# Side-chain swaps in a nanobody against a bacterial HEAT repeat protein

The target is a bacterial HEAT repeat domain-containing protein.

Target sequence: MVFNLLKNESASQRIQAVNYSEELSSPDSEIIEALINTLNSDKSTNVRLAAVYSLARFKTNNKVKNAFIETLNKQDDPMIQIVIINILVEMEEVKAVDELQDLLRNKDLNEQVKKQAEMGVEVLS

Starting nanobody, numbered sequentially along the chain: QVQLVESGGGLVQPGRSLRLSCAASGYPFSLNGYAWYRQAPGKQRELVASILVLGTTKYADSVKGRFTISRDNGKNTVYLQMNSLKPEDTAVYYCNVLYLDYWGQGTQVTVSS

Backbone model:
Amino acid sequence: MVFNLLKNESASQRIQAVNYSEELSSPDSEIIEALINTLNSDKSTNVRLAAVYSLARFKTNNKVKNAFIETLNKQDDPMIQIVIINILVEMEEVKAVDELQDLLRNKDLNEQVKKQAEMGVEVLS
Amino acid sequence: QVQLVESGGGLVQPGRSLRLSCAASGYPFSLNGYAWYRQAPGKQRELVASILVLGTTKYADSVKGRFTISRDNGKNTVYLQMNSLKPEDTAVYYCNVLYLDYWGQGTQVTVSS
């Protein structure tokens, strides 16, 4: 059910699918993997942002932490980049430092994303 | 661009309560953590409470159990509920976008009999 809705042509229906997955008390690894795929590949920024907040509930899950680190340089929207940086800082994820430094090498980086990434390196180091 | 406006300060007697509000604008509210700091005359500014983007809270030891930070993403507002106020809580209270140099102008809280 949720997997089919995550493939719906409508972004608003895909957001509803993400929201339904949040109502599950014990989502299995298949749901987490589907949300990670949505984060990495959904064309809609709003759907990807919904996936970020849904996945962030799993603060100690290493698959989720690694997915946030790995997606950071693949995202092109400053809002998603900023919120992921802030989540990685809240999770105290020291492994994010190298990826934040890679992000800072991008000369075309949005100025607020640059400030957040610089803060992230400082706080996590 | 980011603007923080504090309100709710005032003069109260010891043992009473106040609720401070911080209205944020100029950036998407839900993407950031926020903090309350305070500065008494002649003292350095100190962290009172913080609330992170996922809702994790931290408190100074001097206010634990008496103060509660909260946020309402629908109203772009951060709150500080201050109960059982003591004269030692007298200070200017500042709202801050956590880890960044964005500050409000402050609101005075005075606790005196």

All structures and binding outcomes here are computed predictions, with nothing measured at the bench.

## N32Y

The binder's N32, in CDR1, only grazes target N86 and Q116. Owing to N32Y, the complex is predicted to strengthen, and this mutant becomes the working design.

The tyrosine rests against target I82 and Q116, although binder Y27 loses its contact with target Q112. The ring probably fills space that asparagine is too short to reach, offering a broad face to the nonpolar isoleucine.

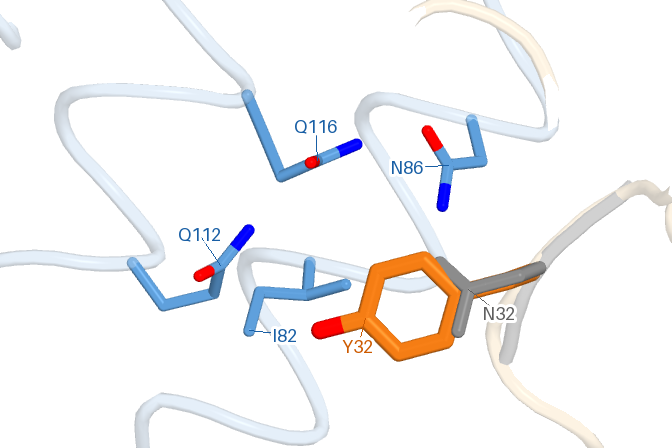
N32Y beside target I82, N86, Q112 and Q116, with the old side chain gray, the new one orange and target residues blue. These views use one predicted model apiece and draw its polar contacts as dashes; the text counts only contacts that most of the models share.

## L54V

In CDR2, binder L54 lies against target A56, K59, I87 and E90, and its backbone hydrogen-bonds to E90. Predicted affinity after L54V stands far below that of the working design.

The mutant has no reliable placement on the target, so there are no new contacts to read. Valine is shorter and branches closer to the backbone, and it presumably cannot span the patch that leucine covers. L54 stays.

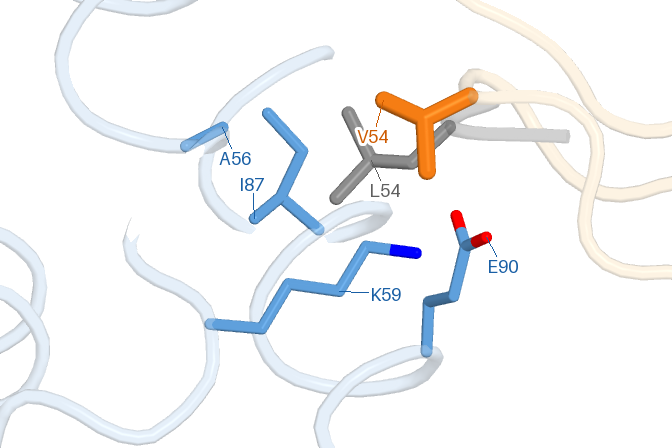
L54V laid onto the earlier pose, with target A56, K59, I87 and E90.

## L31A + Y34M

Both swaps fall in CDR1. Binder L31 sits on a hydrophobic patch of target M79, I82 and V83, with a backbone hydrogen bond to N86, while binder Y34 makes no lasting contact. When L31A + Y34M is applied, binding should persist about unchanged, and the pair is not kept.

Alanine retains target M79, V83 and the backbone bond but lets go of I82, and the methionine finds no steady partner. The full bulk of leucine seems dispensable here.

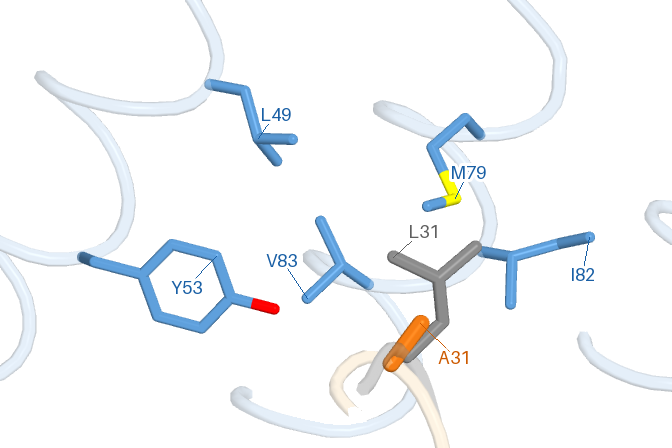
L31A among target L49, Y53, M79, I82 and V83.

## Y32H + Y99N

Binder Y32 leans on target I82 and Q116, and binder Y99, in CDR3, covers target V89, M119 and V123. Owing to Y32H + Y99N, the modelled complex weakens, so both tyrosines remain.

The histidine only brushes target I82, N86 and Q116, and the asparagine holds on to M119 alone. Packing thins at both sites, and this mutant by itself cannot tell us which loss matters.

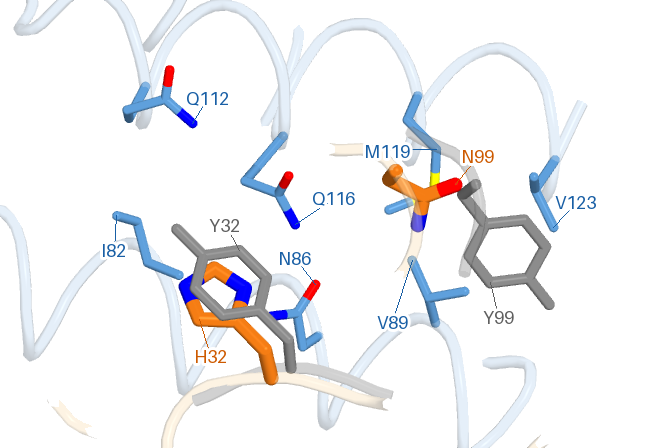
Y32H + Y99N with target I82, N86, V89, Q116, M119 and V123.

## L31M + Y102W

Binder L31 occupies the target's M79, I82 and V83 patch, whereas Y102, in CDR3, now just skims target Q112 and K115. Computed affinity after L31M + Y102W falls far below that of the working design, and the pair is dropped.

Methionine keeps all of leucine's partners, including the backbone bond, and tryptophan lightly touches target Q112. Such similar contacts do not explain so large a loss, and neither swap can be singled out.

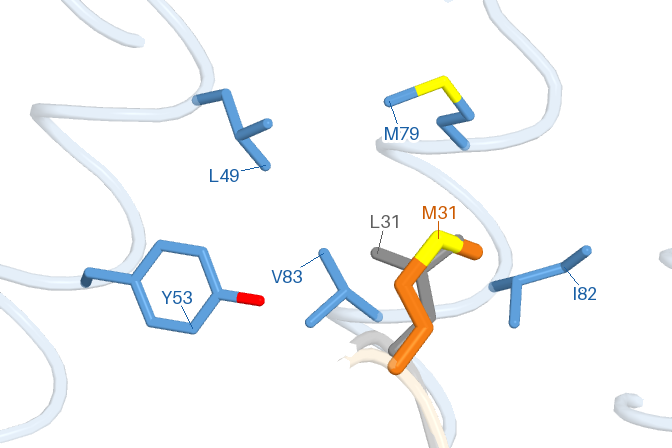
L31M against target L49, Y53, M79, I82 and V83.

## S30N + V53L

The backbone of binder S30, in CDR1, hydrogen-bonds to target Y53. Binder V53, in CDR2, touches target N86 and bonds to E90 through its backbone. With S30N + V53L applied, the hold on the target is expected to weaken, so neither swap goes forward.

Both backbone bonds survive, and the asparagine adds packing against target Y53, while the leucine lies on I87 instead of N86. Elsewhere, binder L100 picks up target Q112 and binder L31 loses target I82. The larger side chains may nudge the loops out of their preferred seating.

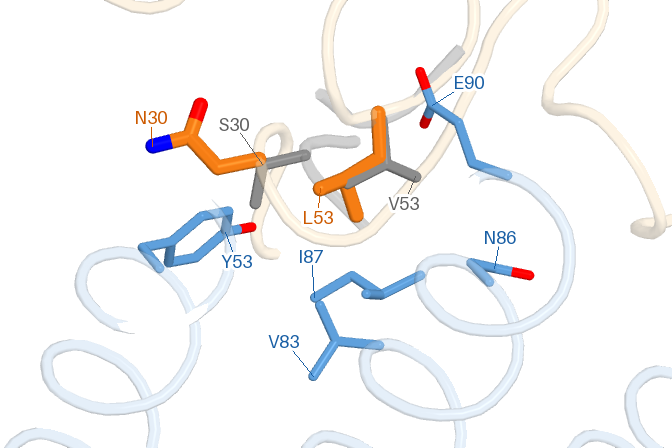
S30N + V53L near target Y53, V83, N86, I87 and E90.

## Y99N

This time binder Y99, which spans target V89, M119 and V123, changes alone. With Y99N, the predicted complex stays about as stable as before, and the working design is unchanged.

Asparagine again contacts only target M119, so the ring's reach to V89 and V123 appears to add little. That points to Y32H as the likelier cause of the loss when the two were combined.

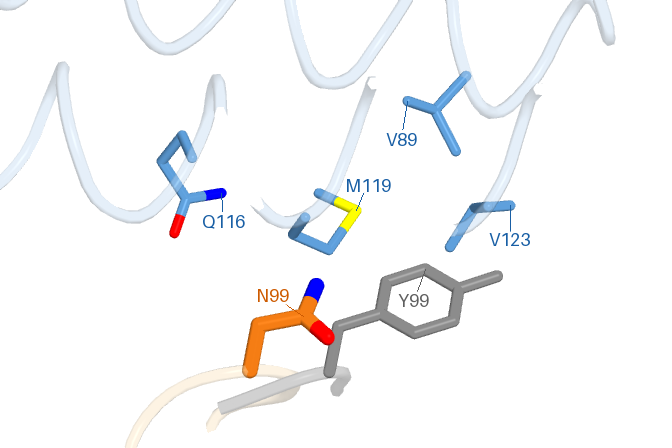
Y99N beside target V89, Q116, M119 and V123.

## L31A + L52G

Two binder leucines are trimmed: L31, on target M79, I82 and V83, and L52 in CDR2, which rests against target E90. Predicted affinity after L31A + L52G stands roughly level with that of the working design, which carries on as it is.

Here alanine keeps only the backbone bond to target N86, and glycine scarcely reaches E90. A salt bridge appears between binder K58 and target E92. Either it offsets the lost packing, or neither leucine side chain contributes much to begin with.

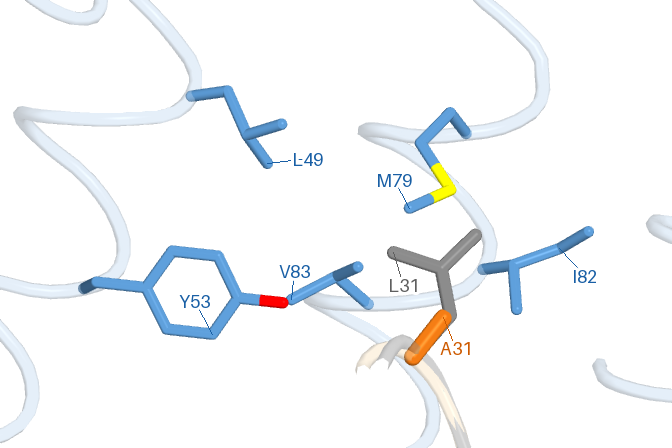
L31A from the L31A + L52G mutant, with target L49, Y53, M79, I82 and V83.

## L31F

An aromatic ring replaces binder L31 on the patch formed by target M79, I82 and V83. When L31F is applied, binding should weaken sharply, and the swap is discarded.

Phenylalanine keeps target M79, V83 and the backbone bond to N86, but trades I82 for L49. Since mutants carrying alanine here hold their ground, excess bulk or poor shape is a more plausible problem than the missing I82 contact. The earlier methionine mutant would fit that reading, though it carried a second swap.

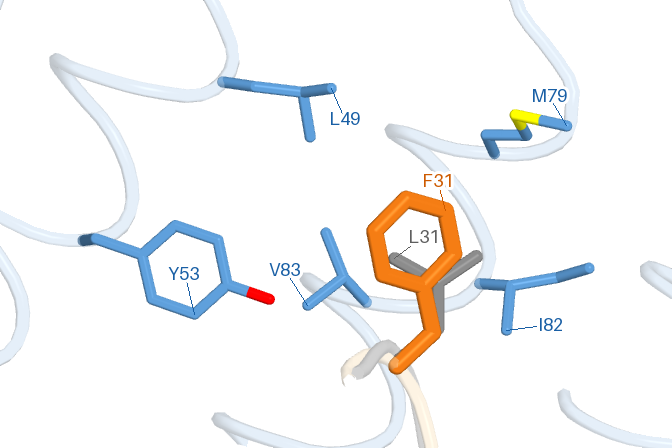
L31F among target L49, Y53, M79, I82 and V83.

## L31S + V53Y

Binder L31 covers target M79, I82 and V83, and binder V53 touches target N86; their backbones bond to N86 and E90, respectively. Owing to L31S + V53Y, the modelled complex weakens greatly, and the pair is set aside.

The nanobody adopts a different pose. Serine hydrogen-bonds to target N46, including its backbone, and lies against N46 and A50, while tyrosine meets target I15. A polar group on a greasy patch, a large ring in place of a compact valine, or both could disfavor the original arrangement.

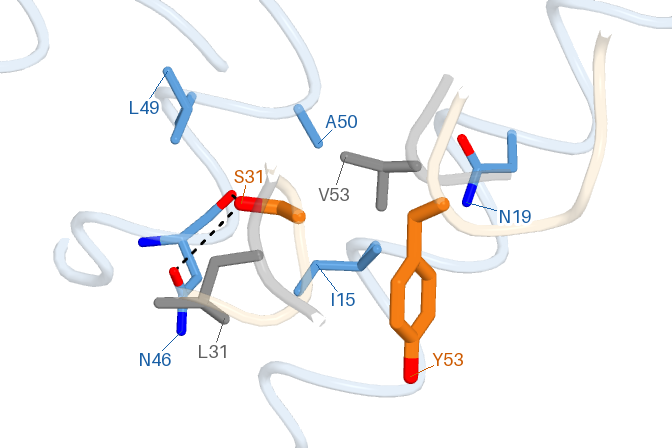
L31S + V53Y with the old binder laid onto the new pose, near target I15, N19, N46, L49 and A50.

## Y32H

Binder Y32, seated on target I82 and Q116, now changes by itself. Computed affinity after Y32H stands below that of the working design, so tyrosine is retained.

Histidine makes only glancing contact with target I82 and N86. Its smaller, more polar ring apparently cannot supply tyrosine's packing, much as the original asparagine could not. This swap alone could account for the result of Y32H + Y99N.

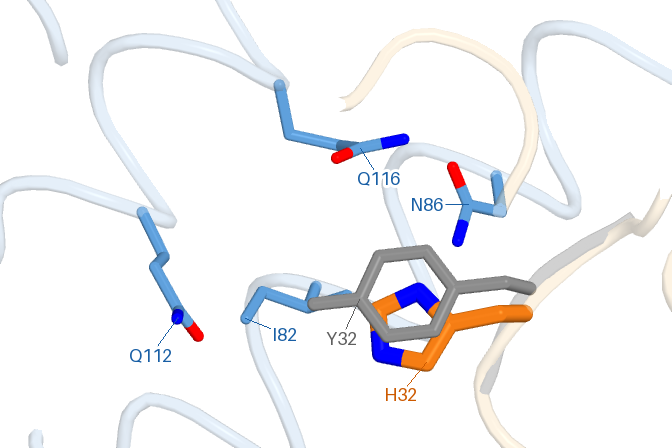
Y32H beside target I82, N86, Q112 and Q116.

## Y99K

This swap puts a positive charge at binder position 99, where tyrosine lies over target V89, M119 and V123. When Y99K is applied, the association is predicted to weaken severely, and lysine is not adopted.

No trustworthy bound arrangement emerges. Loss of the ring is an unlikely cause, because asparagine is tolerated. More probably the charge is costly to bury against this largely nonpolar surface, though there are no contacts to confirm it.

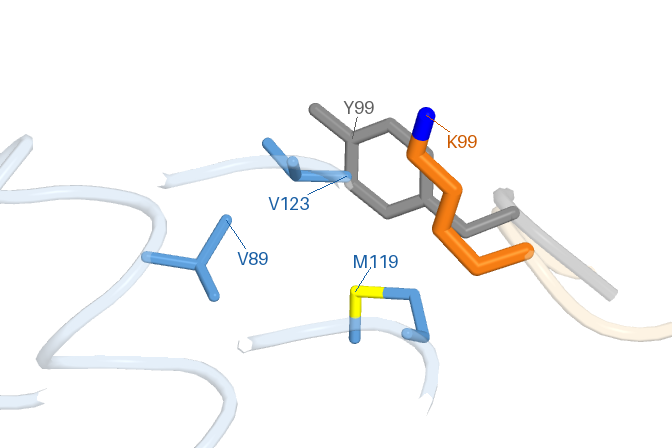
Y99K laid onto the earlier pose, with target V89, M119 and V123.

## T56N

Binder T56, in CDR2, presses against target E90 and hydrogen-bonds to it through both backbone and side chain. Owing to T56N, the complex is expected to weaken, so threonine stays.

Asparagine forms a hydrogen bond to target K59 but gives up this position's hold on E90. Threonine's hydroxyl sits close to its backbone amide, a geometry well suited to clasping a carboxylate, and the new bond seems a poor substitute.

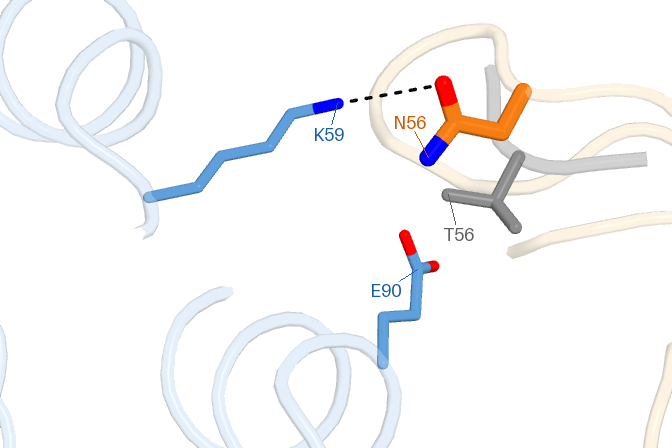
T56N with target K59 and E90.

## L31F + Y32N

These CDR1 neighbors share target I82, with binder L31 also touching target M79 and V83, and binder Y32 reaching target Q116. Predicted affinity after L31F + Y32N lies far below that of the working design, and neither swap is kept.

Phenylalanine again takes target L49 in place of I82, the restored asparagine hardly meets N86 and Q116, and binder P28 comes off target M79. Each of these residues has fared poorly on its own, and shrinking position 32 evidently does not rescue a ring at 31.

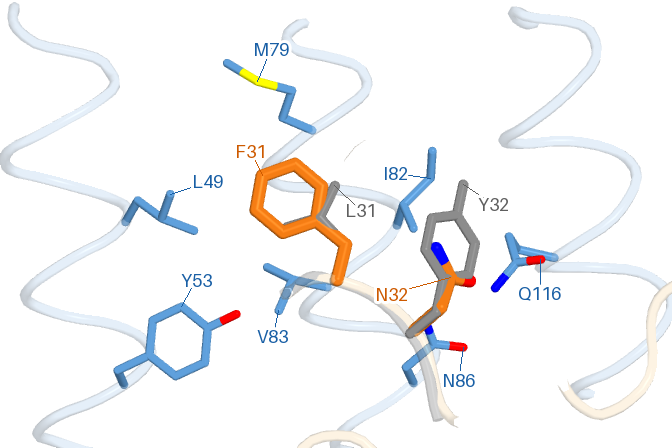
L31F + Y32N among target L49, M79, I82, V83, N86 and Q116.

## L54H

Binder L54 nestles among target A56, K59, I87 and E90, its backbone bonded to E90. When L54H is applied, binding should weaken drastically, and leucine is kept.

As with valine, the mutant cannot be placed on the target with any certainty. A shorter aliphatic group and a polar ring both fare badly, which suggests that this site needs leucine's reach and its nonpolar character together.

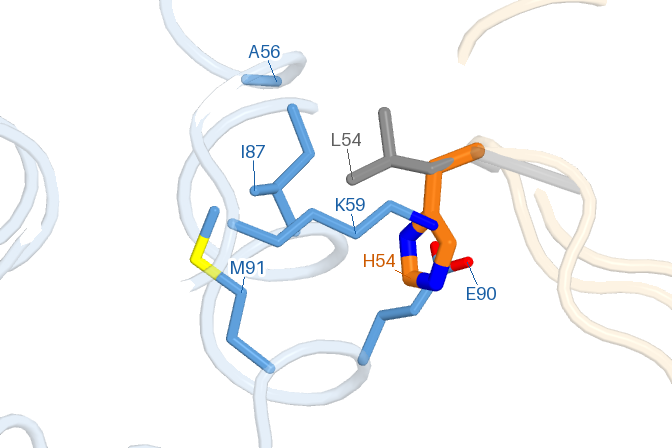
L54H laid onto the earlier pose, with target A56, K59, I87, E90 and M91.

## L31I + L100Q

Binder L31 sits on target M79, I82 and V83, and binder L100, in CDR3, rests on target Q116. Owing to L31I + L100Q, the predicted complex strengthens, and both swaps join N32Y in the working design.

Isoleucine preserves leucine's contacts and the backbone bond to target N86. Glutamine hydrogen-bonds to target Q116 and the backbone of Q112, and lies along Q112 and K115. Binder Y99 also gains contact with target Q116. An amide that can both donate and accept hydrogen bonds suits this polar stretch and may explain the gain, but its effect cannot be separated from that of isoleucine.

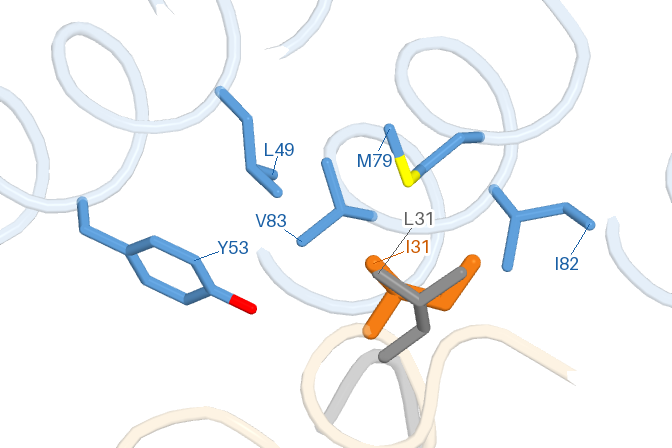
L31I against target L49, Y53, M79, I82 and V83.

## L52A + Y99A

Binder L52 touches target E90, and binder Y99 now lies on target Q116, M119 and V123. Modelled affinity after L52A + Y99A stands above that of the working design, so both swaps are carried forward.

Binder A52 still meets target E90, and binder A99 keeps target Q116 and M119 while releasing V123. These contacts do not explain the improvement. Smaller side chains may let the loops settle more comfortably, but neither swap can be credited alone.

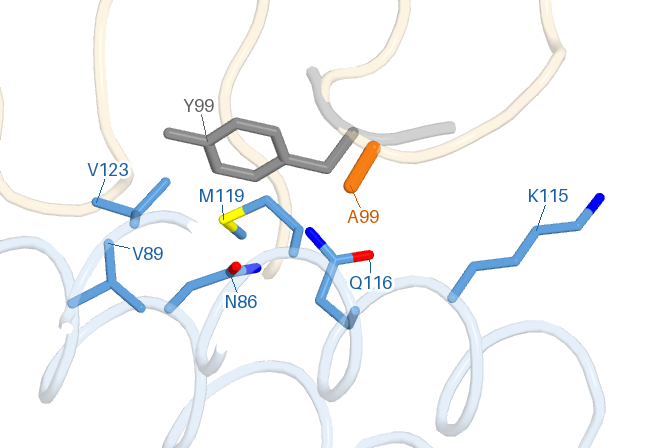
Y99A near target N86, V89, K115, Q116, M119 and V123.

## L31I + N32Y + L52A + Y99A + L100Q

The best design overall combines these swaps and is predicted to bind far better than the starting nanobody, with a confidently modelled interface.

Final sequence: QVQLVESGGGLVQPGRSLRLSCAASGYPFSIYGYAWYRQAPGKQRELVASIAVLGTTKYADSVKGRFTISRDNGKNTVYLQMNSLKPEDTAVYYCNVLAQDYWGQGTQVTVSS

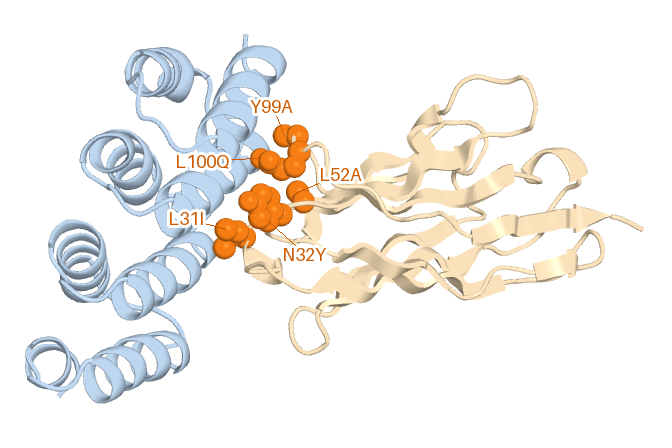
The final complex, with the target pale blue, the binder pale orange and side chains that differ from the start as orange spheres.

## What this target wants from a binder

The predictions favor a CDR2 wrapped around target E90, bonding to it through the backbone of binder residues 53 to 56 and the hydroxyl of T56. Binder position 54 calls for leucine against target A56, K59 and I87. Valine or histidine there is very costly, asparagine at 56 also loses ground, and both paired mutants that enlarge binder V53 fare worse.

In CDR1, they favor tyrosine at 32, reaching target I82 and Q116, over histidine or asparagine. Binder position 31 suits isoleucine or leucine on target M79, I82 and V83, with its backbone bonded to N86. Alanine appears tolerable and phenylalanine is best avoided, while methionine and serine are suspect only on the evidence of paired swaps.

In CDR3, the favored design sets glutamine at 100 against target Q112, K115 and Q116. Binder position 99 can be small, as can 52 in CDR2, although the gains at these positions all come from pairs. Lysine at 99, facing the nonpolar surface around target M119, is strongly disfavored.